# Fitting a nanobody to cytochrome c553

A lone phenylalanine, set in a loop, is the only aromatic residue at this site on cytochrome c553 from Pseudomonadota. The rest of the site combines loops and helices, with small and aliphatic side chains among polar ones. The binder is a 120-residue nanobody.

Target sequence: MNTLRIASLAAAGLMTAPFAAAQDSAAGESVYQSVCKNCHGPTAKGMASFPKLIGQGPEYLSERLTAYRAKQPVGPNSALMYPIAGKLSDADIENVVAYITTELE

Starting nanobody: EVQLAESGGGLVEPGGSLRLSCAASGRTDGIYAMGWGRQAPGKQRELVATILSDGTKKYVDSVKGRFTISRDNAKNTVYLQMNSLKPEDTAVYYCNAMYFPSRLKLELSWGQGTQVTVSS

Here is the predicted structure of the unmutated complex.
């Protein structure tokens, strides 16, 4: 359960309004396992010429995935990422970045 | 599932040439990239050359101008022409394929490897 806790201050609040998370790390794990793991490794430490993703920071990862989705070359192997990133929604990007930067570090 | 079969490795003198072949079989209809990696003893495997489904070719800097990747789409086969070979090209060369067995699932398959040895 990745549900954020409501502040305990308001017992009567029962404000179960779901936190409209910009991120869902469990959904991000599903994306990572499906389209990232086989190149970047099960713990995002990289392998072969596929770079590590841990330690890069959430803004860097989001910007790179967004650039790849727009088919912008930002490195020597960018074109390998275009078909992958092209399948990711905005939510997928936010979720997988959250997974990498919170669960795999 | 995609299976990859490499051939063409061997022993060659510095300055010589070899041509590697890799045939893909199985469920090949989702392949969007094929190529070659290599692993020298005690080193990490590195990508050497990649050809995308649109024909785009990429090479690591150390082989540019000496290696040429090509593809025969009718045979699902990629080739690596290796010219002007140097001792530092000595490695096991692995064919690879990147493909989507379903819309949001990526697989990277590697072959079993073929040895290339460059020595005088």
């Amino acid at each position: 359960m990745n549900t954020l806790r409501i502040a305990s201050l308001a017992a009567a609040g029962l404000m179960t309004a779901p936190f409209a998370a910009a991120q869902d790390s469990a959904a991000g794990e599903s994306v990572y396992q499906s389209v990232c793991k086989n190149c970047h490794g099960p713990t995002a430490k990289g392998m072969a010429s596929f770079p590590k993703l841990i330690g890069q920071g959430p803004e860097y990862l989001s910007e790179r995935l967004t650039a790849y989705r727009a088919k912008q070359p930002v490195g020597p192997n960018s074109a390998l990422m275009y078909p992958i990133a092209g399948k990711l929604s905005d939510a997928d990007i936010e979720n997988v970045v959250a997974y990498i930067t919170t669960e795999l570090e | 599932e995609v299976q990859l079969a490499e051939s063409g490795g061997g022993l060659v003198e510095p300055g010589g040439s070899l041509r590697l072949s890799c045939a893909a079989s199985g469920r090949t209809d989702g392949i969007y990239a094929m190529g070659w990696g290599r692993q020298a003893p005690g080193k990490q495997r590195e990508l050497v050359a990649t050809i995308l489904s649109d024909g785009t070719k990429k090479y690591v800097d150390s082989v540019k101008g000496r290696f040429t990747i090509s593809r025969d789409n009718a045979k699902n086969t990629v080739y690596l022409q290796m010219n002007s070979l140097k001792p530092e090209d000595t490695a096991v060369y692995y064919c690879n394929a990147m493909y989507f067995p379903s819309r949001l699932k990526l697989e990277l398959s590697w072959g079993q490897g073929t040895q290339v040895t460059v020595s005088s």

Every structure and outcome here is a computed prediction, and no affinity has been measured. Numbering runs sequentially along each chain, without an antibody scheme.

In the starting model, CDR3 supplies most of the contacts, reaching from the target's Phe50 past Val35 and Ile84 to Lys87. The binder's Tyr32 in CDR1 and Leu52 in CDR2 meet the helix carrying the target's Leu80, while framework Leu47 rests on the target's Ser49 and Phe50. Each design is compared with the reference, the best design up to that point.

## CDR3 beside Phe50 and Lys87

M98Y+R103Y ranks better and becomes the reference. Met98 only grazed the target's Cys39, Leu80 and Ile84, whereas Tyr98 packs against Phe50 and Leu80. Arg103 hardly met the target's Lys87, but Tyr103 lies against it and gains a hydrogen bond through the backbone. Filling a hydrophobic gap and removing a positive charge beside a lysine could both help, and their shares cannot be separated.

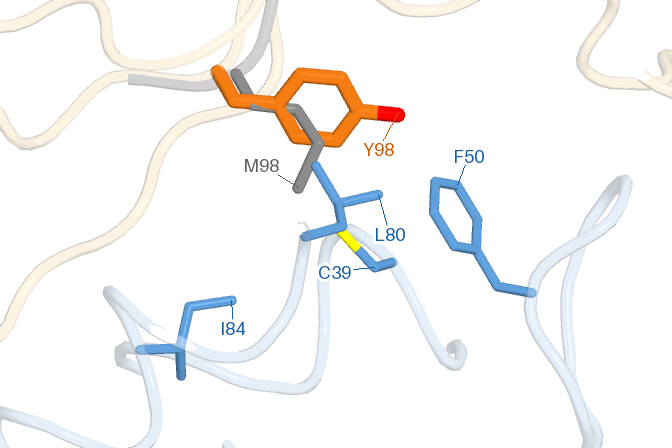
M98Y, with the old side chain in gray, the new one in orange and the target's Cys39, Phe50, Leu80 and Ile84 in blue. Each close-up shows one of several predicted models, with close polar atoms joined by dashes; the text follows the consensus of the predictions, so the two can differ.

Y103F+K105Q ranks about the same, so the reference stands. Phe103 keeps both the packing and the backbone hydrogen bond with the target's Lys87, suggesting that the tyrosine hydroxyl is dispensable. Position 105 merely brushes the target's Ser34 and Val35 with either side chain.

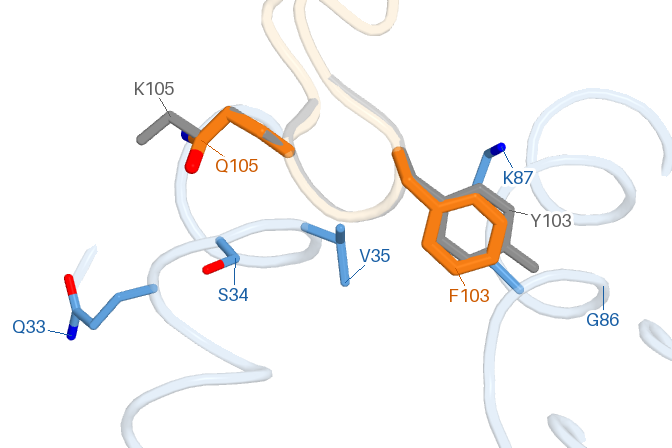
Y103F+K105Q near the target's Ser34, Val35 and Lys87.

## CDR2 and CDR1 along the Leu80 helix

The swap K58L is computed to be favorable and joins the reference. Lys58 made only glancing contact with the target's Pro76 and Asn77, while Leu58 settles against Ala79. A nonpolar side chain probably suits that alanine's methyl group better than a long, charged one.

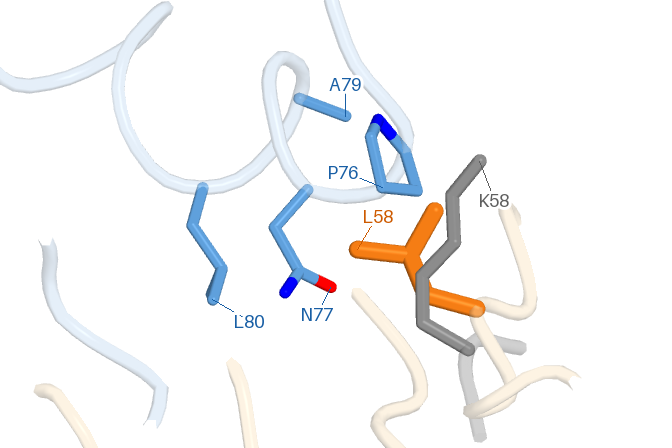
K58L beside the target's Pro76, Asn77, Ala79 and Leu80.

A33T ranks far worse and is dropped. Alanine and threonine alike scarcely touch the target's Leu80, but the effects spread: the binder's Tyr98 loses its packing on Phe50 and Leu80, and its Phe100 comes off Pro83. The larger, branched threonine may crowd the binder's own side chains out of position.

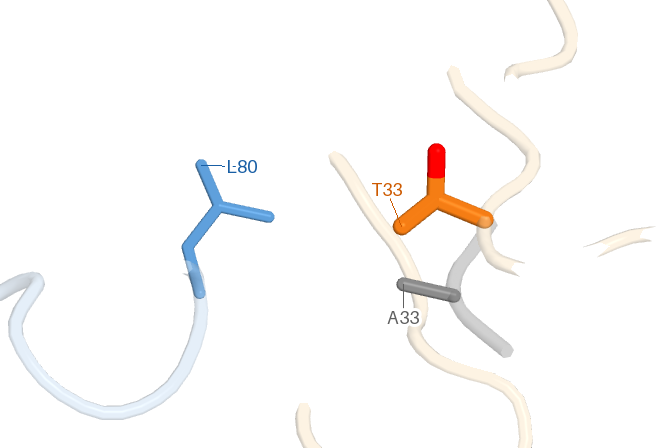
A33T next to the target's Leu80.

Y32W+L108P is computed to be strongly unfavorable. In the reference, Tyr32 hydrogen-bonds to the backbone of the target's Leu80 and leans on Pro83, while Leu108 covers Phe50. The variant cannot be placed on the target with confidence, so its contacts are unknown. A bulkier ring could be responsible, as could proline's constraint on the CDR3 backbone.

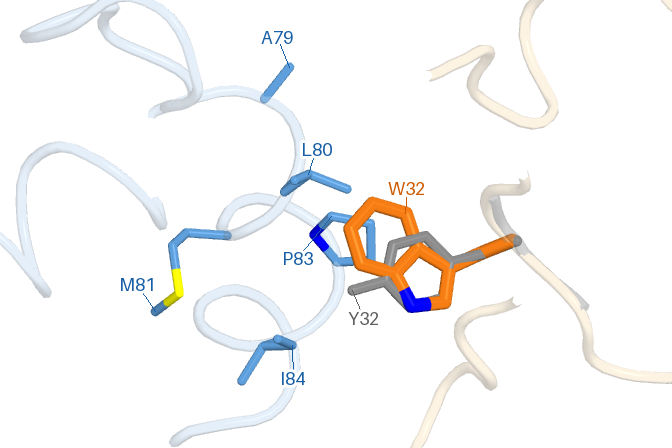
Y32W laid onto the earlier design's pose, near the target's Leu80, Pro83 and Ile84.

## Around Pro83, Val35 and Ile84

With Y32H+L104M, the design ranks worse. His32 stays on the target's Pro83 but lacks the hydrogen bond to Leu80. Met104 keeps leucine's contact with the target's Lys87 and gives up Val35. Each swap costs an interaction, so neither can take the blame alone.

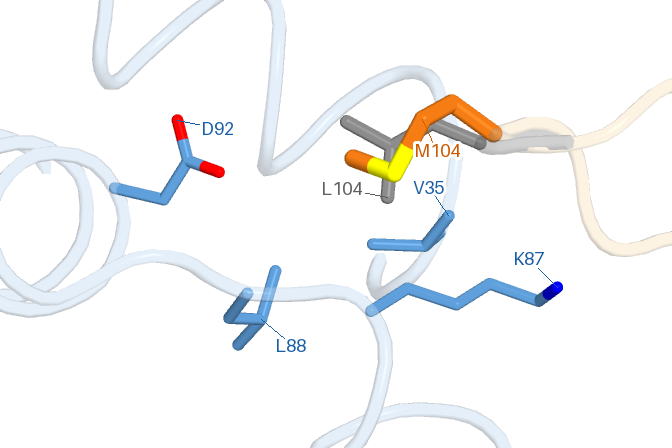
L104M with the target's Val35, Lys87, Leu88 and Asp92.

Y32E+F100Y ranks much worse. Glu32 loses the hydrogen bond and barely reaches the target's Pro83 and Lys87. Phe100 lay across the target's Pro83, Ile84 and Lys87, but Tyr100 retains only Lys87. The binder's Tyr103 also lets go of that lysine, although its Leu52 picks up packing on Leu80. Added polarity appears to suit this largely nonpolar helix face poorly.

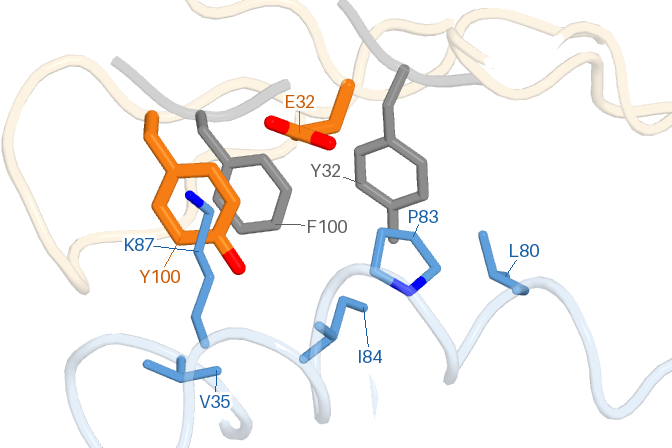
Y32E+F100Y facing the target's Leu80, Pro83, Ile84 and Lys87.

The pair L52W+L104P is also computed to be very unfavorable, and no reliable pose emerges. Leu52 had rested on the target's Ala79, and Leu104 on Val35 and Lys87. Tryptophan may be too large for the first spot, or proline may distort the loop at the second.

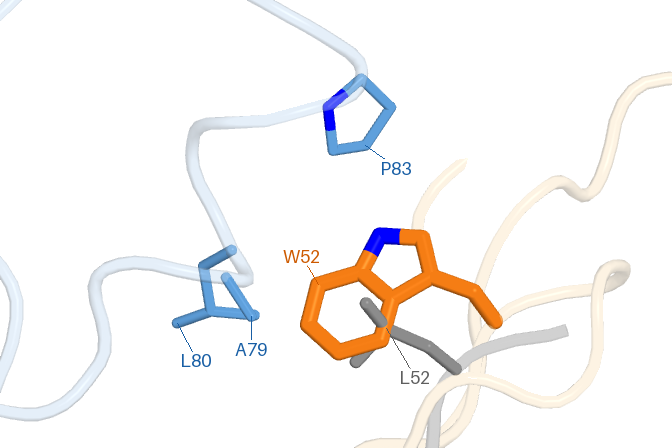
L52W near the target's Ala79, Leu80 and Pro83.

L104M+L106I ranks worse. Ile106 preserves what leucine did: a backbone-to-backbone hydrogen bond with the target's Ser34, another backbone hydrogen bond with Asn38, and packing on Val35 and Ile84. Met104 again loses Val35. That recurring loss makes methionine the likelier cause, though it is never tested alone.

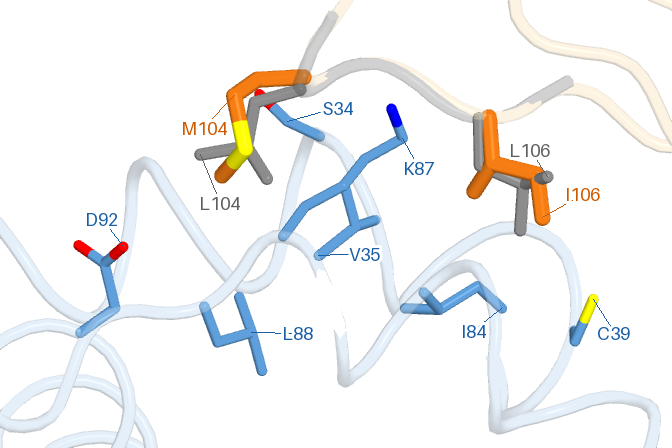
L104M+L106I among the target's Ser34, Val35, Ile84 and Lys87.

On its own, Y32W is computed to be roughly neutral and is not kept. Trp32 trades the hydrogen bond for broader packing on the target's Leu80, Pro83 and Ile84. Meanwhile the binder's Tyr98 loses a contact with Cys39 that it makes in the current reference. Since tryptophan is tolerated here, the earlier Y32W+L108P result points toward the proline.

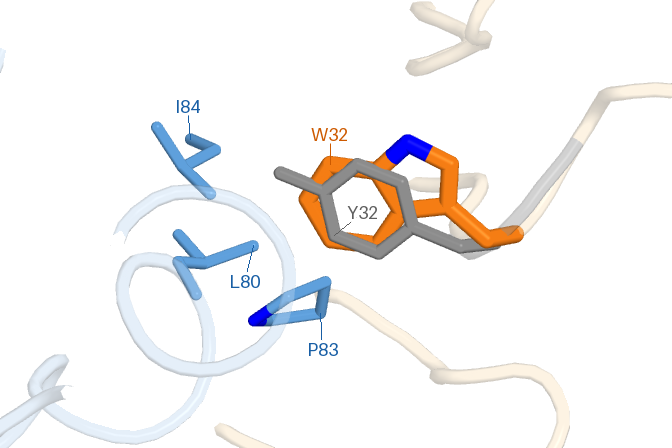
Y32W against the target's Leu80, Pro83 and Ile84.

## The CDR3 stretch along Ser34, Asn38 and Phe50

Y103Q+L108Q ranks far worse. Gln103 holds the backbone hydrogen bond with the target's Lys87 but no longer packs against it. Gln108 leaves the target's Phe50 and hydrogen-bonds to the backbone of Asn38. The new polar contact seems a poor exchange for the nonpolar packing lost at both positions.

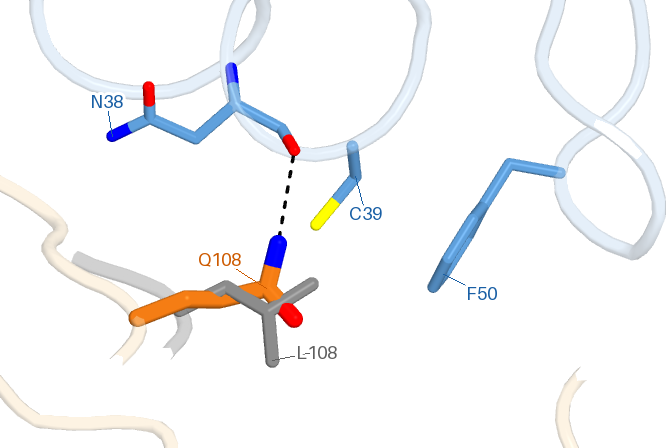
L108Q beside the target's Asn38, Cys39 and Phe50.

L52P+L108T is computed to be heavily unfavorable. The swaps remove the leucines that sat on the target's Ala79 and Phe50, and the predicted pose is too uncertain to interpret. Proline could disturb CDR2, while threonine may be too short and polar to cover an aromatic ring.

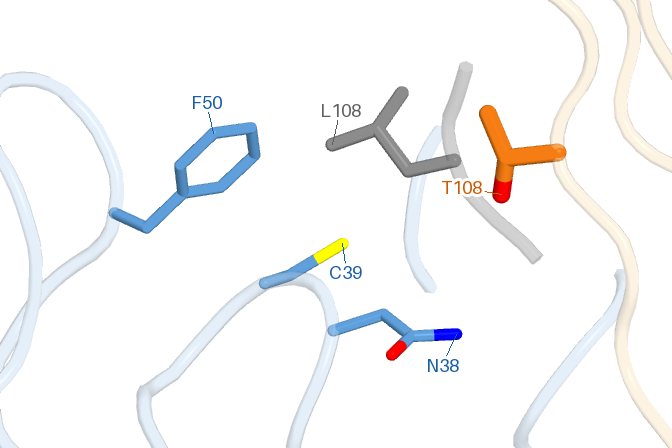
L108T with the target's Asn38, Cys39 and Phe50.

L106M leaves the ranking essentially unchanged, and the reference stays. Met106 reproduces the backbone hydrogen bonds with the target's Ser34 and Asn38 and the packing on Val35 and Ile84. Backbone bonds need no particular side chain, which may explain the tolerance.

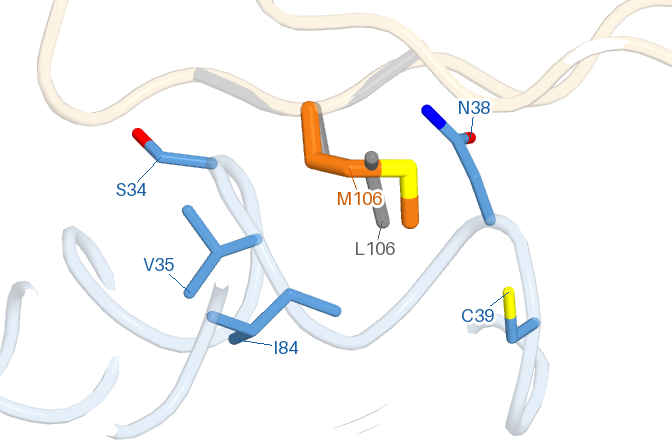
L106M among the target's Ser34, Val35, Asn38 and Ile84.

The design with L52Y+L108Y ranks much worse and has no trustworthy pose. Tyrosines replace the same leucines that met the target's Ala79 and Phe50. Either ring may be too bulky for its space, but there are no dependable contacts to show it.

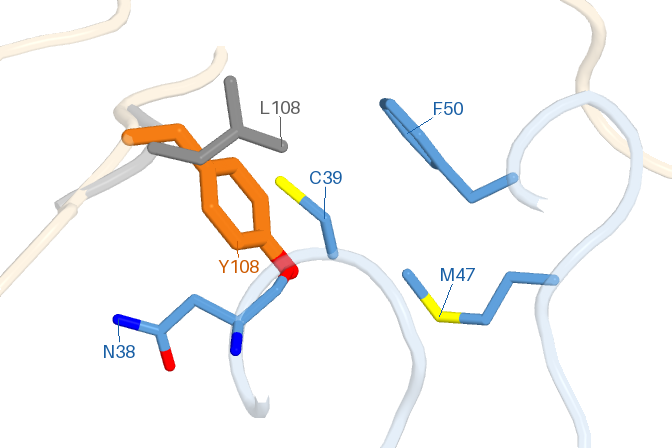
L108Y laid onto the earlier design's pose, near the target's Asn38, Met47 and Phe50.

F100E+L106K is computed to be sharply unfavorable. Glu100 has no stable contact with the target, and Lys106 only skims Asn38, without the earlier backbone bonds or packing. The binder's Pro101 now meets Val35, Ile84 and Lys87, while its Tyr103 leaves Lys87 and its Tyr98 leaves Cys39. CDR3 seems to shift, plausibly because charges are costly to bury against the target's Ile84.

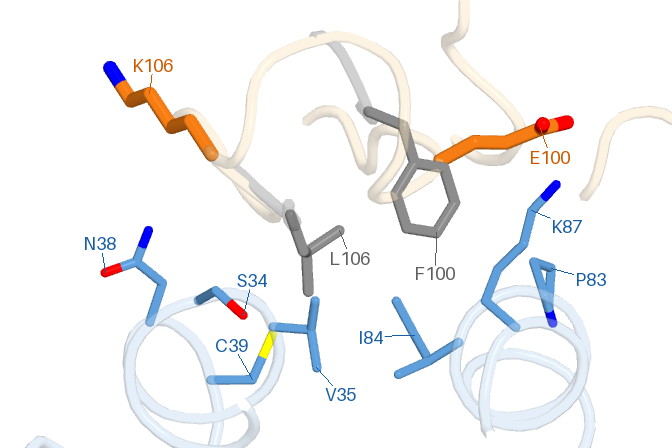
F100E+L106K near the target's Val35, Asn38, Pro83, Ile84 and Lys87.

K57I+L106Q ranks better and becomes the reference. Position 57 makes no lasting target contact as lysine or isoleucine. Gln106 keeps leucine's backbone bonds with the target's Ser34 and Asn38 and its packing on Val35 and Ile84. The binder's Tyr32 even loses its hydrogen bond to Leu80. The contacts do not explain the gain, and neither swap can be singled out.

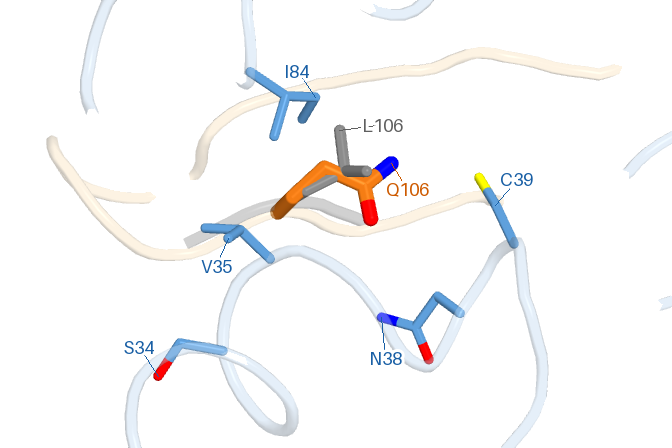
L106Q with the target's Ser34, Val35, Asn38 and Ile84.

## The whole interface

The best design carries K57I+K58L+M98Y+R103Y+L106Q. It ranks far better than the starting nanobody, and its interface is predicted with confidence.

Final nanobody: EVQLAESGGGLVEPGGSLRLSCAASGRTDGIYAMGWGRQAPGKQRELVATILSDGTILYVDSVKGRFTISRDNAKNTVYLQMNSLKPEDTAVYYCNAYYFPSYLKQELSWGQGTQVTVSS

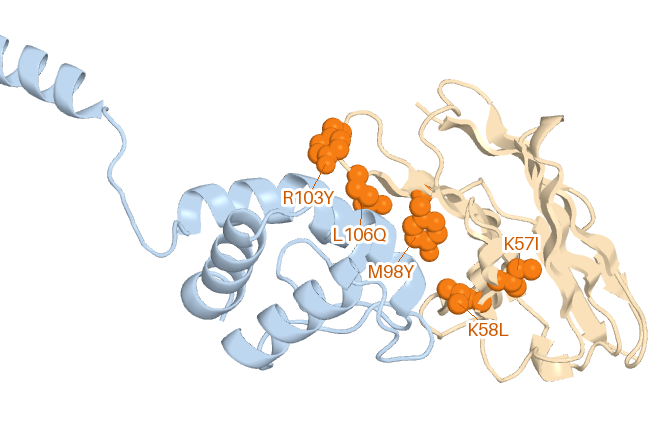
The final complex, with the target in pale blue, the binder in pale orange and the side chains that differ from the start as orange spheres.

The predictions favor a binder that covers this site with uncharged, mostly hydrophobic side chains. Tyr98 spans the target's Cys39, Phe50 and Leu80, and Phe100 covers Pro83, Ile84 and Lys87. Position 103 suits tyrosine or phenylalanine against Lys87. Position 32 accepts tyrosine or tryptophan over Pro83, and its hydrogen bond appears optional.

Leucine is the preferred choice among those tried at binder positions 52 and 58 by the target's Ala79, at 104 on Val35, and at 108 on Phe50. Only the swap at 58 was isolated. Position 106 accommodates leucine, methionine or glutamine, all preserving the backbone bonds with the target's Ser34 and Asn38. The binder's Leu47 and Glu107, never varied, add hydrogen bonds with Ser49 and Asn38, respectively.

The clearest thing to avoid is threonine in place of the binder's Ala33, a position that probably needs to stay small. Evidence from paired swaps also argues against charges at 32, 100 and 106, prolines at 52, 104 and 108, and large rings or polar replacements where leucines meet the target's Ala79 and Phe50.